Mutations in an antibody Fv against a lipocalin-like domain-containing protein

The starting design was an antibody Fv of 229 residues, modelled against a lipocalin-like domain-containing protein. Its heavy chain lay mainly over strands and loops of the target, while its light chain reached from the start of a helix to a neighbouring strand. All structures and binding outcomes described here were predicted by computation, not measured.

Target sequence: MKKTALLVLILLIQFSYSQETKISKAELLKAFNETIVQKEKGIINTNSNPWFTDNTNENYFKKDTITLKNAKSYKRDYCKIINWNFYKKDAFCIGNADYCNEPPSQKVTTENDWIKLNVEKEENYLIIELFNQNKLIDKFKILSLEKKESEYEKGKMDYILKLKRLTE

Starting design: VH: QVQLVQSGAEVKKPGASVKVSCKASGYDFTDFTIHWVRQAPGQRLEWMGWIDIKFVVEKYSQKFQGRVTITRDTSASTAYMELSSLRSEDTAVYYCAGFVTDETVSDALEYWGQGTLVTVSS VL: DIQMTQSPSTLSASVGDRVTITCRASQSIYGDLAWYQQKPGKAPKLLIYDATSLQSGVPSRFSGSGSGTEFTLTISSLQPDDFATYYCQQHLSRPYTFGQGTKVEIK

Modelled complex:
């Protein structure tokens, strides 16, 4: 009984640690900055190094939890994709691509696709706010950022960013 | 080289408004994030708000929400801070400060204006 | 609001001394802390960003350390130009609060 209660307490403490954001604002912005391939103003590079996520059934816009990957391997089980194409540490152009059929297609970029990113701490979590034309369009809690060396390019890093959408 | 140059000192009566300017040079103005920070005599520095010039995204300290407005004029490469309903405790040196978003991974305030003394007295 | 508390408020030192200034945050700010130097009648000058990174053009006798809630600014060998007031600032959570300052005076 006493040993069981202690083990439960230890597990609760460890669970509490896993609920806290473990990355810093500086680490996140550095990760975004490291993935910028081209710094020419206003140009979407088709060979860019996007942070990409599943958009099957428009799920990027509908789901509460999204996973963005920046990786050299594009192995995935989905063909509709949202891309965050960073051109500054805190600004990106959102891309909407469809690889389900040949030829692949991408929606034409409009002025609604240019995004300012802001990172702040609220309560116990880091959050991301996304703005277009001074309007808040999305807000996310940062769940985790995983960083590992790429399997495909020595000295390059792969990233996995997990976000939980916050409804206002 | 990046430079922030502020408007000159002002003397105001309680209840009036003041608008301080901050002209940026040495980089594309739209790539700046400009903060406003004040310092009353003998007091610590106090953050008031910031503006991202390109996207016109503004954030304010809740203490000043409703009294402070931060704006910019891209044709003049100038940011502005307007503080309304002035009180004697608003007597301070007001600084603009900031960074250029595509040159740094940090939000630390690398560049500072020279400061603008605003005196509020009856 | 995240409160920033500096220690000491005033410090008397001689040229050549090792000076240590501490900054404590009321909650974790990870490494999102900057150190500034301010002389009378002048604007603050950035010394250290992201807790430990030395700003370009700042002498190497300045260093920053710490993470989470406890941070330290160190001047390894105090010079005449270093007599000033030093402030920490967190830039993670609005309002981006400053410490109350540490005045470094000649002994």
């Amino acid at each position: 009984m006493k040993k069981t209660a202690l083990l439960v307490l230890i597990l609760l403490i460890q669970f509490s640690y896993s609920q806290e954001t473990k990355i810093s604002k500086a680490e996140l912005l550095k990760a975004f900055n490291e993935t910028i391939v081209q710094k020419e103003k206003g140009i979407i590079n088709t060979n860019s190094n996007p942070w990409f996520t599943d958009n099957t059934n428009e799920n990027y816009f509908k789901k509460d939890t999204i996973t963005l990957k920046n990786a050299k391997s594009y192995k995935r089980d989905y063909c509709k994709i949202i891309n965050w194409n960073f051109y500054k540490k805190d600004a990106f152009c959102i891309g909407n691509a469809d690889y389900c059929n040949e030829p692949p297609s991408q929606k034409v970029t409009t002025e609604n696709d240019w995004i300012k990113l802001n990172v702040e701490k609220e309560e116990n979590y880091l959050i991301i706010e996304l703005f277009n034309q001074n309007k808040l369009i999305d807000k996310f809690k940062i769940l985790s950022l995983e960083k590992k060396e790429s399997e495909y390019e020595k000295g390059k890093m792969d990233y996995i960013l997990k976000l939980k959408r916050l409804t206002e | 080289q990046v430079q922030l140059v502020q408007s000159g000192a002002e003397v105001k009566k309680p209840g009036a408004s003041v608008k301080v300017s901050c002209k940026a040079s040495g980089y594309d103005f739209t790539d700046f994030t400009i903060h406003w920070v004040r310092q009353a005599p003998g007091q610590r520095l106090e953050w008031m708000g910031w503006i991202d010039i390109k996207f016109v995204v503004e954030k304010y300290s809740q203490k000043f929400q409703g009294r402070v407005t931060i704006t910019r004029d891209t044709s003049a490469s100038t940011a502005y801070m307007e503080l309304s309903s002035l009180r004697s405790e608003d007597t301070a040196v007001y600084y603009c400060a900031g960074f250029v978003t595509d040159e740094t991974v940090s939000d630390a305030l690398e560049y500072w204006g020279q400061g603008t003394l605003v005196t509020v007295s009856s | 609001d995240i409160q920033m508390t500096q220690s000491p408020s005033t410090l008397s030192a001689s040229v050549g001394d090792r000076v240590t200034i501490t900054c404590r945050a009321s909650q974790s700010i990870y490494g999102d802390l900057a150190w500034y130097q301010q002389k009378p009648g002048k604007a603050p000058k950035l010394l250290i960003y992201d807790a430990t990174s030395l700003q370009s053009g700042v002498p190497s006798r300045f260093s920053g350390s710490g993470s989470g809630t406890e941070f330290t600014l160190t001047i390894s060998s105090l010079q005449p130009d270093d007599f000033a007031t030093y402030y920490c600032q967190q830039h993670l959570s609005r309002p981006y609060t400053f410490g109350q300052g540490t005045k470094v005076e000649i002994k």

Binder residues carry H: for the heavy chain or L: for the light chain, and residues without a prefix belong to the target. Numbering is sequential along each chain, not by an antibody scheme. In CDR-H2, H:Phe55 rested against Ala91, Trp114, Ile115 and Lys116. H:Asp31 formed a salt bridge with Lys88, H:Lys59 with Glu129, and H:Asp107 with both Lys25 and Lys89. CDR-L1 and CDR-L3 gathered around Lys25, Glu120 and Lys121.

The first trial changed H:Asp52 to Tyr in CDR-H2. The aspartate had formed a salt bridge with Lys116 while sitting near the like charge of Asp90. The variant was expected to be a much weaker binder than the starting design, which remained the running best. No reliable pose emerged, so it could only be inferred that losing the charge pair, perhaps with crowding by the ring, outweighed any relief from repulsion.

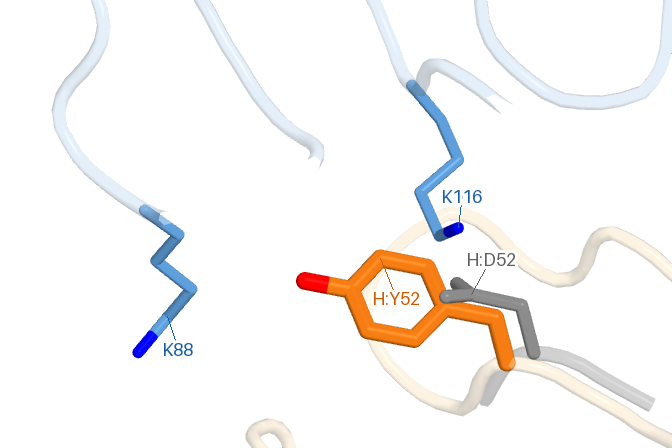
H:Asp52 to Tyr beside Lys88 and Lys116, with the old side chain in gray, the new one in orange and target residues in blue. In every panel, a dashed line is a polar contact in that particular model; some don't hold up in repeat predictions, and the text doesn't count them.

Trial 2 changed L:Leu92 to Val in CDR-L3. The leucine had touched Lys25, Lys121 and Leu126, and its backbone had hydrogen bonded to that of Lys121. This mutation was expected to enhance affinity, and the variant became the running best. Valine kept everything except the contact with Leu126, which L:Tyr30 took up, while L:Asp32 gained contact with Ser24. The shorter side chain may have let CDR-L1 settle closer to the target.

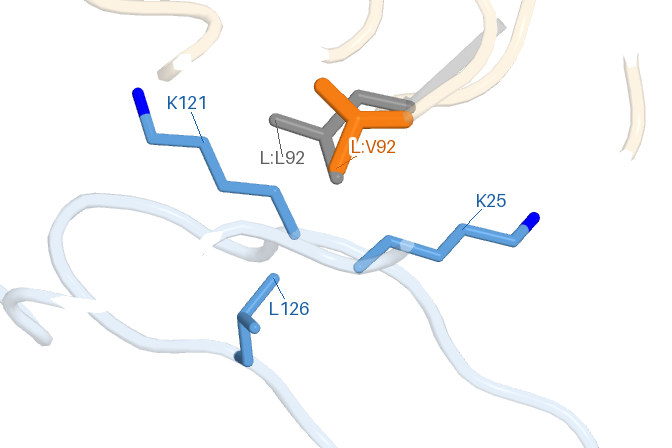
L:Leu92 to Val, with target Lys25, Lys121 and Leu126.

In trial 3 the mutation was L:Arg94 to Lys, also in CDR-L3. The arginine had lain against Glu120, making a salt bridge and a hydrogen bond from its backbone. Predicted affinity was about the same, and the running best stood. Lysine retained the packing and the backbone bond but not the salt bridge, suggesting that this charge pair contributed little.

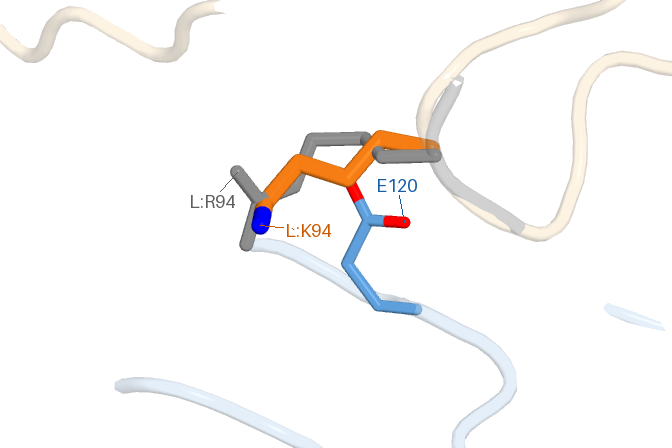
L:Arg94 to Lys next to target Glu120.

Trial 4 combined H:Asp102 to Glu in CDR-H3 with L:Val92 to Trp. The aspartate had touched Lys88, and the valine had sat against Lys25 and Lys121. Together the mutations were expected to reduce affinity greatly, and neither was kept. The variant could not be placed on the target with confidence. Crowding by tryptophan would fit the earlier preference for valine over leucine, but the two mutations were not tested separately.

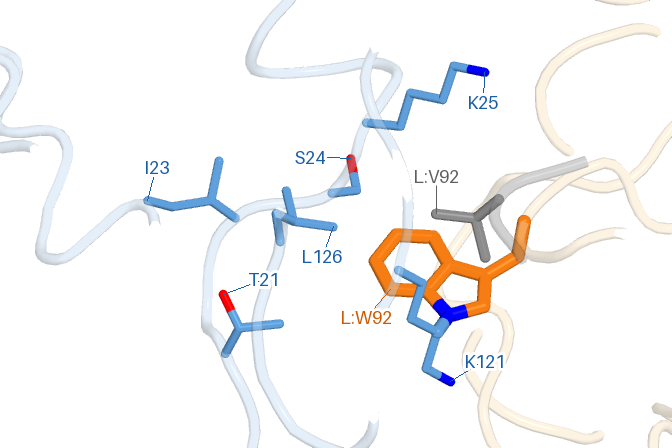
L:Val92 to Trp among target Thr21, Ile23, Ser24, Lys25, Lys121 and Leu126.

Trial 5 changed H:Val56 to Ala, at a CDR-H2 position that had only grazed Asn134. The variant was expected to bind about as well as the running best and was not adopted. Alanine was just as peripheral. H:Val57 gained contact with Asn134, while H:Phe55 lost its contact with Ala91 and L:His91 its backbone hydrogen bond to Lys25, shifts that apparently had little net effect.

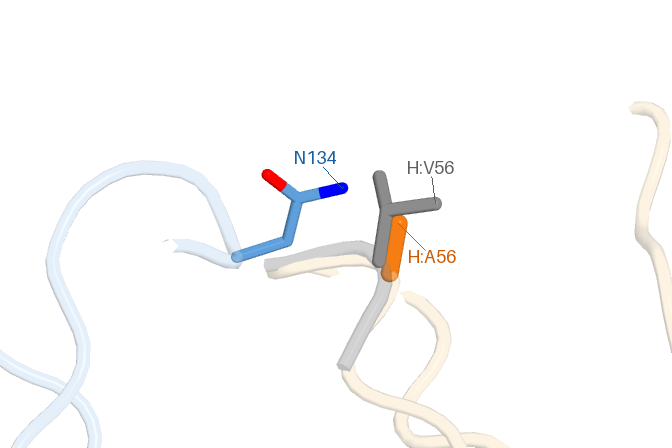
H:Val56 to Ala near target Asn134.

Trial 6 paired H:Val56 to Gly with L:Asp32 to Ser in CDR-L1. Whereas the valine had merely brushed Asn134, the aspartate had lain against Ser24 and Lys25 and hydrogen bonded to the backbone of Lys25 and Ala26. Expected affinity hardly moved, so the running best was retained. Glycine stayed marginal, and serine scarcely reached Lys25. H:Phe55 also lost a backbone bond to Asn134, and H:Asp107 its packing against Lys25. The contacts did not explain why these losses cost so little.

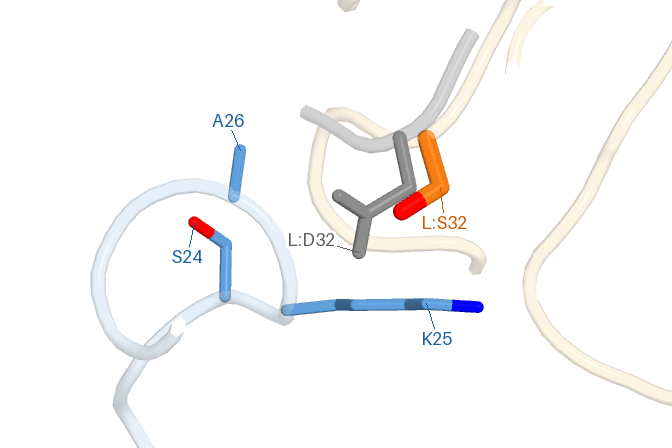
L:Asp32 to Ser, with target Ser24, Lys25 and Ala26.

Trial 7 brought together H:Val56 to Ala and, in CDR-L3, L:His91 to Asp. The valine had been at the fringe near Asn134, and the histidine had hydrogen bonded through its backbone to Lys25. This variant was expected to be a stronger binder, and both mutations entered the running best. The contacts at both positions stayed the same. Since the alanine alone had made no difference, the gain most likely came from L:Asp91, whose negative charge may have suited the nearby Lys25 even without a salt bridge.

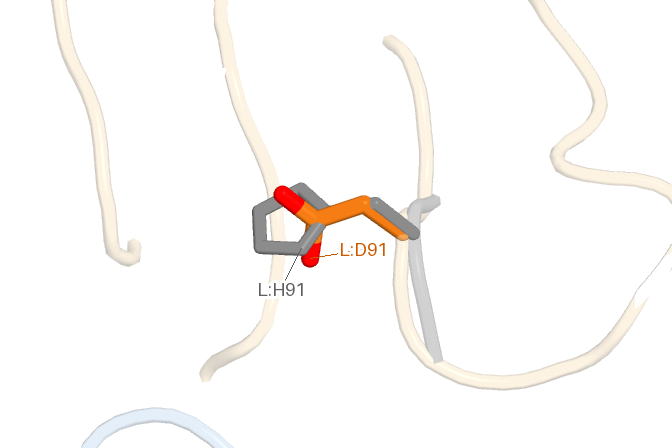
L:His91 to Asp, with no target residue near enough to be drawn.

In trial 8 the mutation was L:Asp32 to Trp. The aspartate had sat at the start of the target helix, touching Ser24 and Lys25 and bonding to the backbone of Lys25 and Ala26. A large reduction in affinity was expected, and the mutation was dropped. There was no dependable pose to inspect. Because the serine variant had lost the same hydrogen bonds without evident harm, the bulk of tryptophan was the likelier cause.

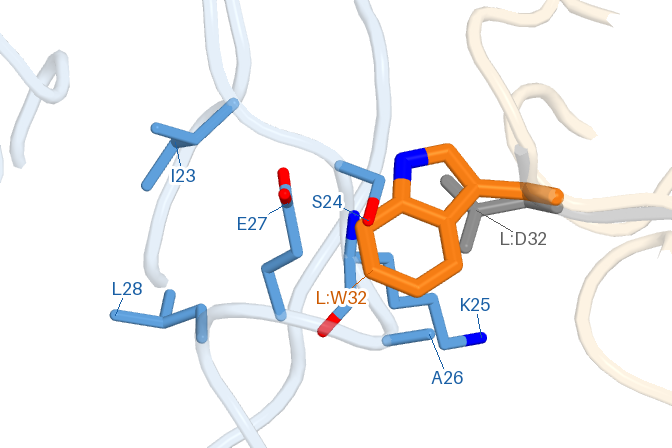
L:Asp32 to Trp, overlaid on the earlier design's pose, with target Ile23 through Leu28.

Trial 9 combined H:Val105 to Glu in CDR-H3 with L:Arg94 to His. The valine had rested on Lys30 and Asn33 of the helix, and the arginine, in the running best, had met Glu120 through packing and a backbone hydrogen bond. The pair was expected to leave affinity essentially unchanged and was not carried forward. Glutamate kept the same neighbours without forming a salt bridge to Lys30, and histidine added a hydrogen bond to Glu120. Both positions seemed tolerant, although opposing effects could have cancelled.

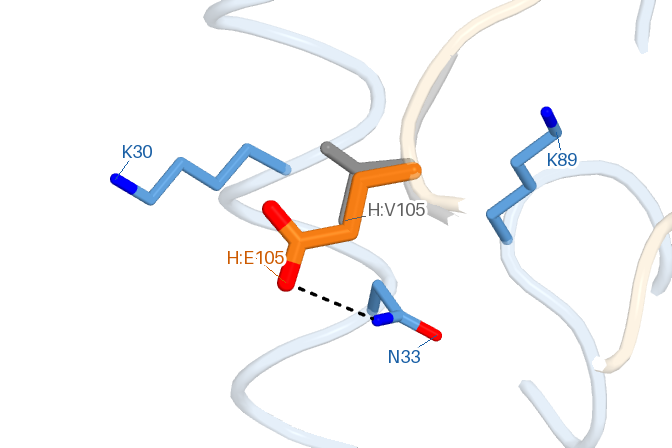
H:Val105 to Glu, with target Lys30, Asn33 and Lys89.

Trial 10 changed L:Asp50 to Tyr in CDR-L2, where the aspartate had touched only Ala26. The variant was expected to be neither a stronger nor a weaker binder, and the running best stayed. Tyrosine spread across Ser24, Ala26 and Glu27, hydrogen bonding to Ser24 and Glu27. These added contacts may only have repaid the cost of displacing water from polar groups.

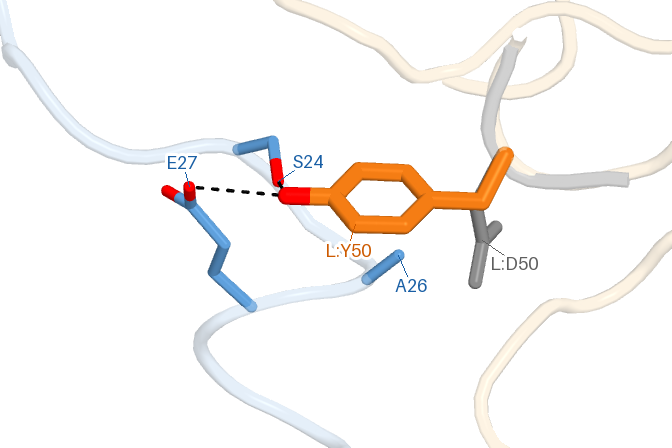
L:Asp50 to Tyr beside target Ser24, Ala26 and Glu27.

Trial 11 changed H:Lys54 to Glu in CDR-H2. The lysine had no consistent contact in the running best, though in the starting design it had lain near Lys88. The mutation was expected to enhance affinity and joined the running best. Glutamate formed salt bridges with Lys41 and Lys88, and both touched and hydrogen bonded to Tyr87. Elsewhere, the H:Thr30 backbone bonded to Lys88, H:Val57 reached Lys116, H:Asp102 reached Lys39, and H:Asp52 was no longer close to Asp90. Reversing the charge probably turned a mismatch with this lysine-rich patch into an attraction.

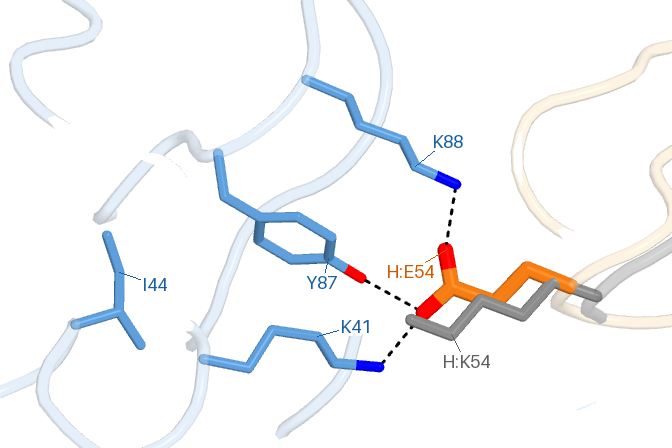
H:Lys54 to Glu among target Lys41, Ile44, Tyr87 and Lys88.

In trial 12 the mutation was L:Ser93 to Gly in CDR-L3. The serine had hydrogen bonded to the backbone of Lys121. No real change in affinity was expected, and serine was retained. Glycine made little contact with Lys121, L:Arg94 lost its backbone bond to Glu120, and L:Tyr96 lost both its bond and its packing there. As in trial 3, the contacts around Glu120 appeared to be forgiving.

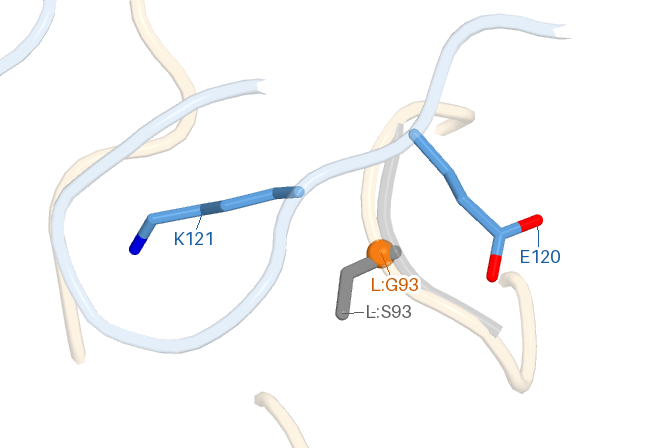
L:Ser93 to Gly, with target Glu120 and Lys121.

Trial 13 changed H:Asp52 to Leu. The aspartate had continued to lie against Lys116 and form a salt bridge with it. The result was expected to be a far weaker binder than the running best and was set aside. Leucine still touched Lys116 but could not pair with its charge. H:Glu54 lost its contacts with Tyr87 and H:Thr30 its bond to Lys88, although L:Arg94 gained a salt bridge to Glu129. Taken with the tyrosine variant, this suggested that the position needed the carboxylate itself.

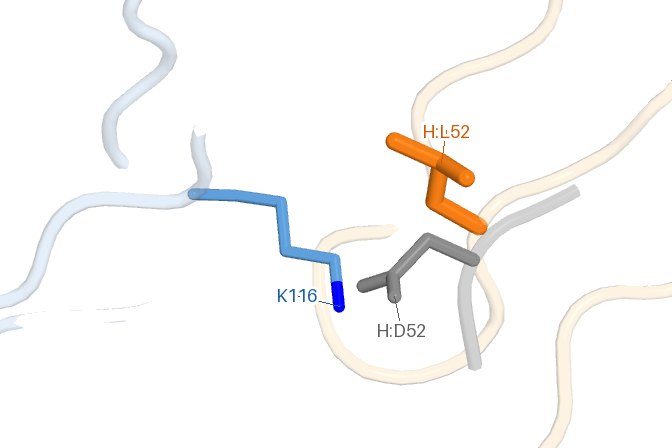
H:Asp52 to Leu next to target Lys116.

Trial 14 changed L:Ser28 to Arg in CDR-L1, where the serine had hydrogen bonded through its backbone to Lys121. Predicted affinity stayed about level, and the mutation was not kept. Arginine made the same bond and no new contact of its own, while L:Tyr30 gained a hydrogen bond to the backbone of Thr21. The side chain probably mattered little because the contact ran through the main chain.

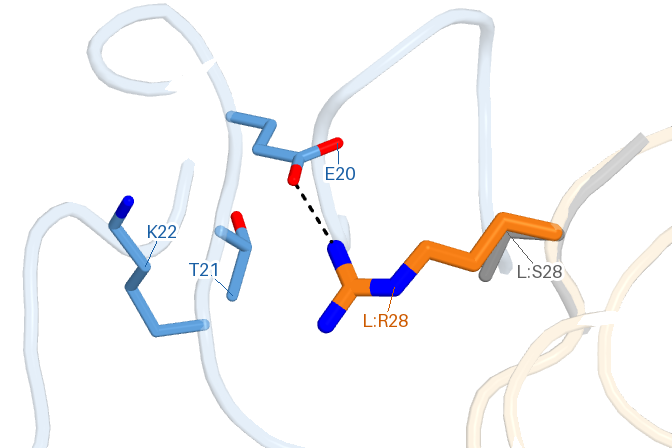
L:Ser28 to Arg near target Glu20, Thr21 and Lys22.

The best design overall was the one from trial 11, carrying H:Lys54 to Glu, H:Val56 to Ala, L:His91 to Asp and L:Leu92 to Val. It was expected to be a much stronger binder than the starting design, and its interface was predicted with confidence.

Final design: VH: QVQLVQSGAEVKKPGASVKVSCKASGYDFTDFTIHWVRQAPGQRLEWMGWIDIEFAVEKYSQKFQGRVTITRDTSASTAYMELSSLRSEDTAVYYCAGFVTDETVSDALEYWGQGTLVTVSS VL: DIQMTQSPSTLSASVGDRVTITCRASQSIYGDLAWYQQKPGKAPKLLIYDATSLQSGVPSRFSGSGSGTEFTLTISSLQPDDFATYYCQQDVSRPYTFGQGTKVEIK

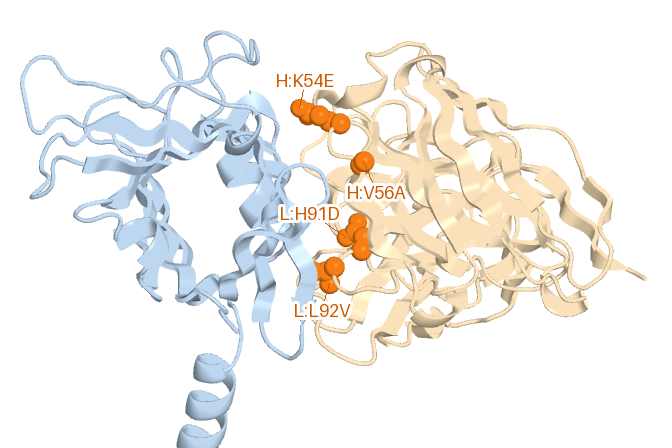
The whole final complex, with the target in pale blue, the binder in pale orange and the side chains that differ from the start as orange spheres.

The predictions favored a binder that met this target's lysines with acidic side chains. The clearest cases were H:Asp52 against Lys116 and H:Glu54 against Lys41 and Lys88, with less direct support for L:Asp91 near Lys25. H:Asp31, H:Asp102 and H:Asp107 extended that pattern, and H:Trp50, H:Phe55 and L:Tyr30 supplied aromatic packing, though none of these was tested alone. Near the start of the helix, the predictions favored compact residues, namely valine at L:92 and aspartate or possibly serine at L:32. They argued against tyrosine or leucine at H:52, lysine at H:54, and tryptophan at L:32 and probably L:92. The variants tried at H:56, H:105, L:28, L:50, L:93 and L:94 showed no clear preference at those positions, so matching charge and size at the sensitive ones appeared to count for more than adding contacts.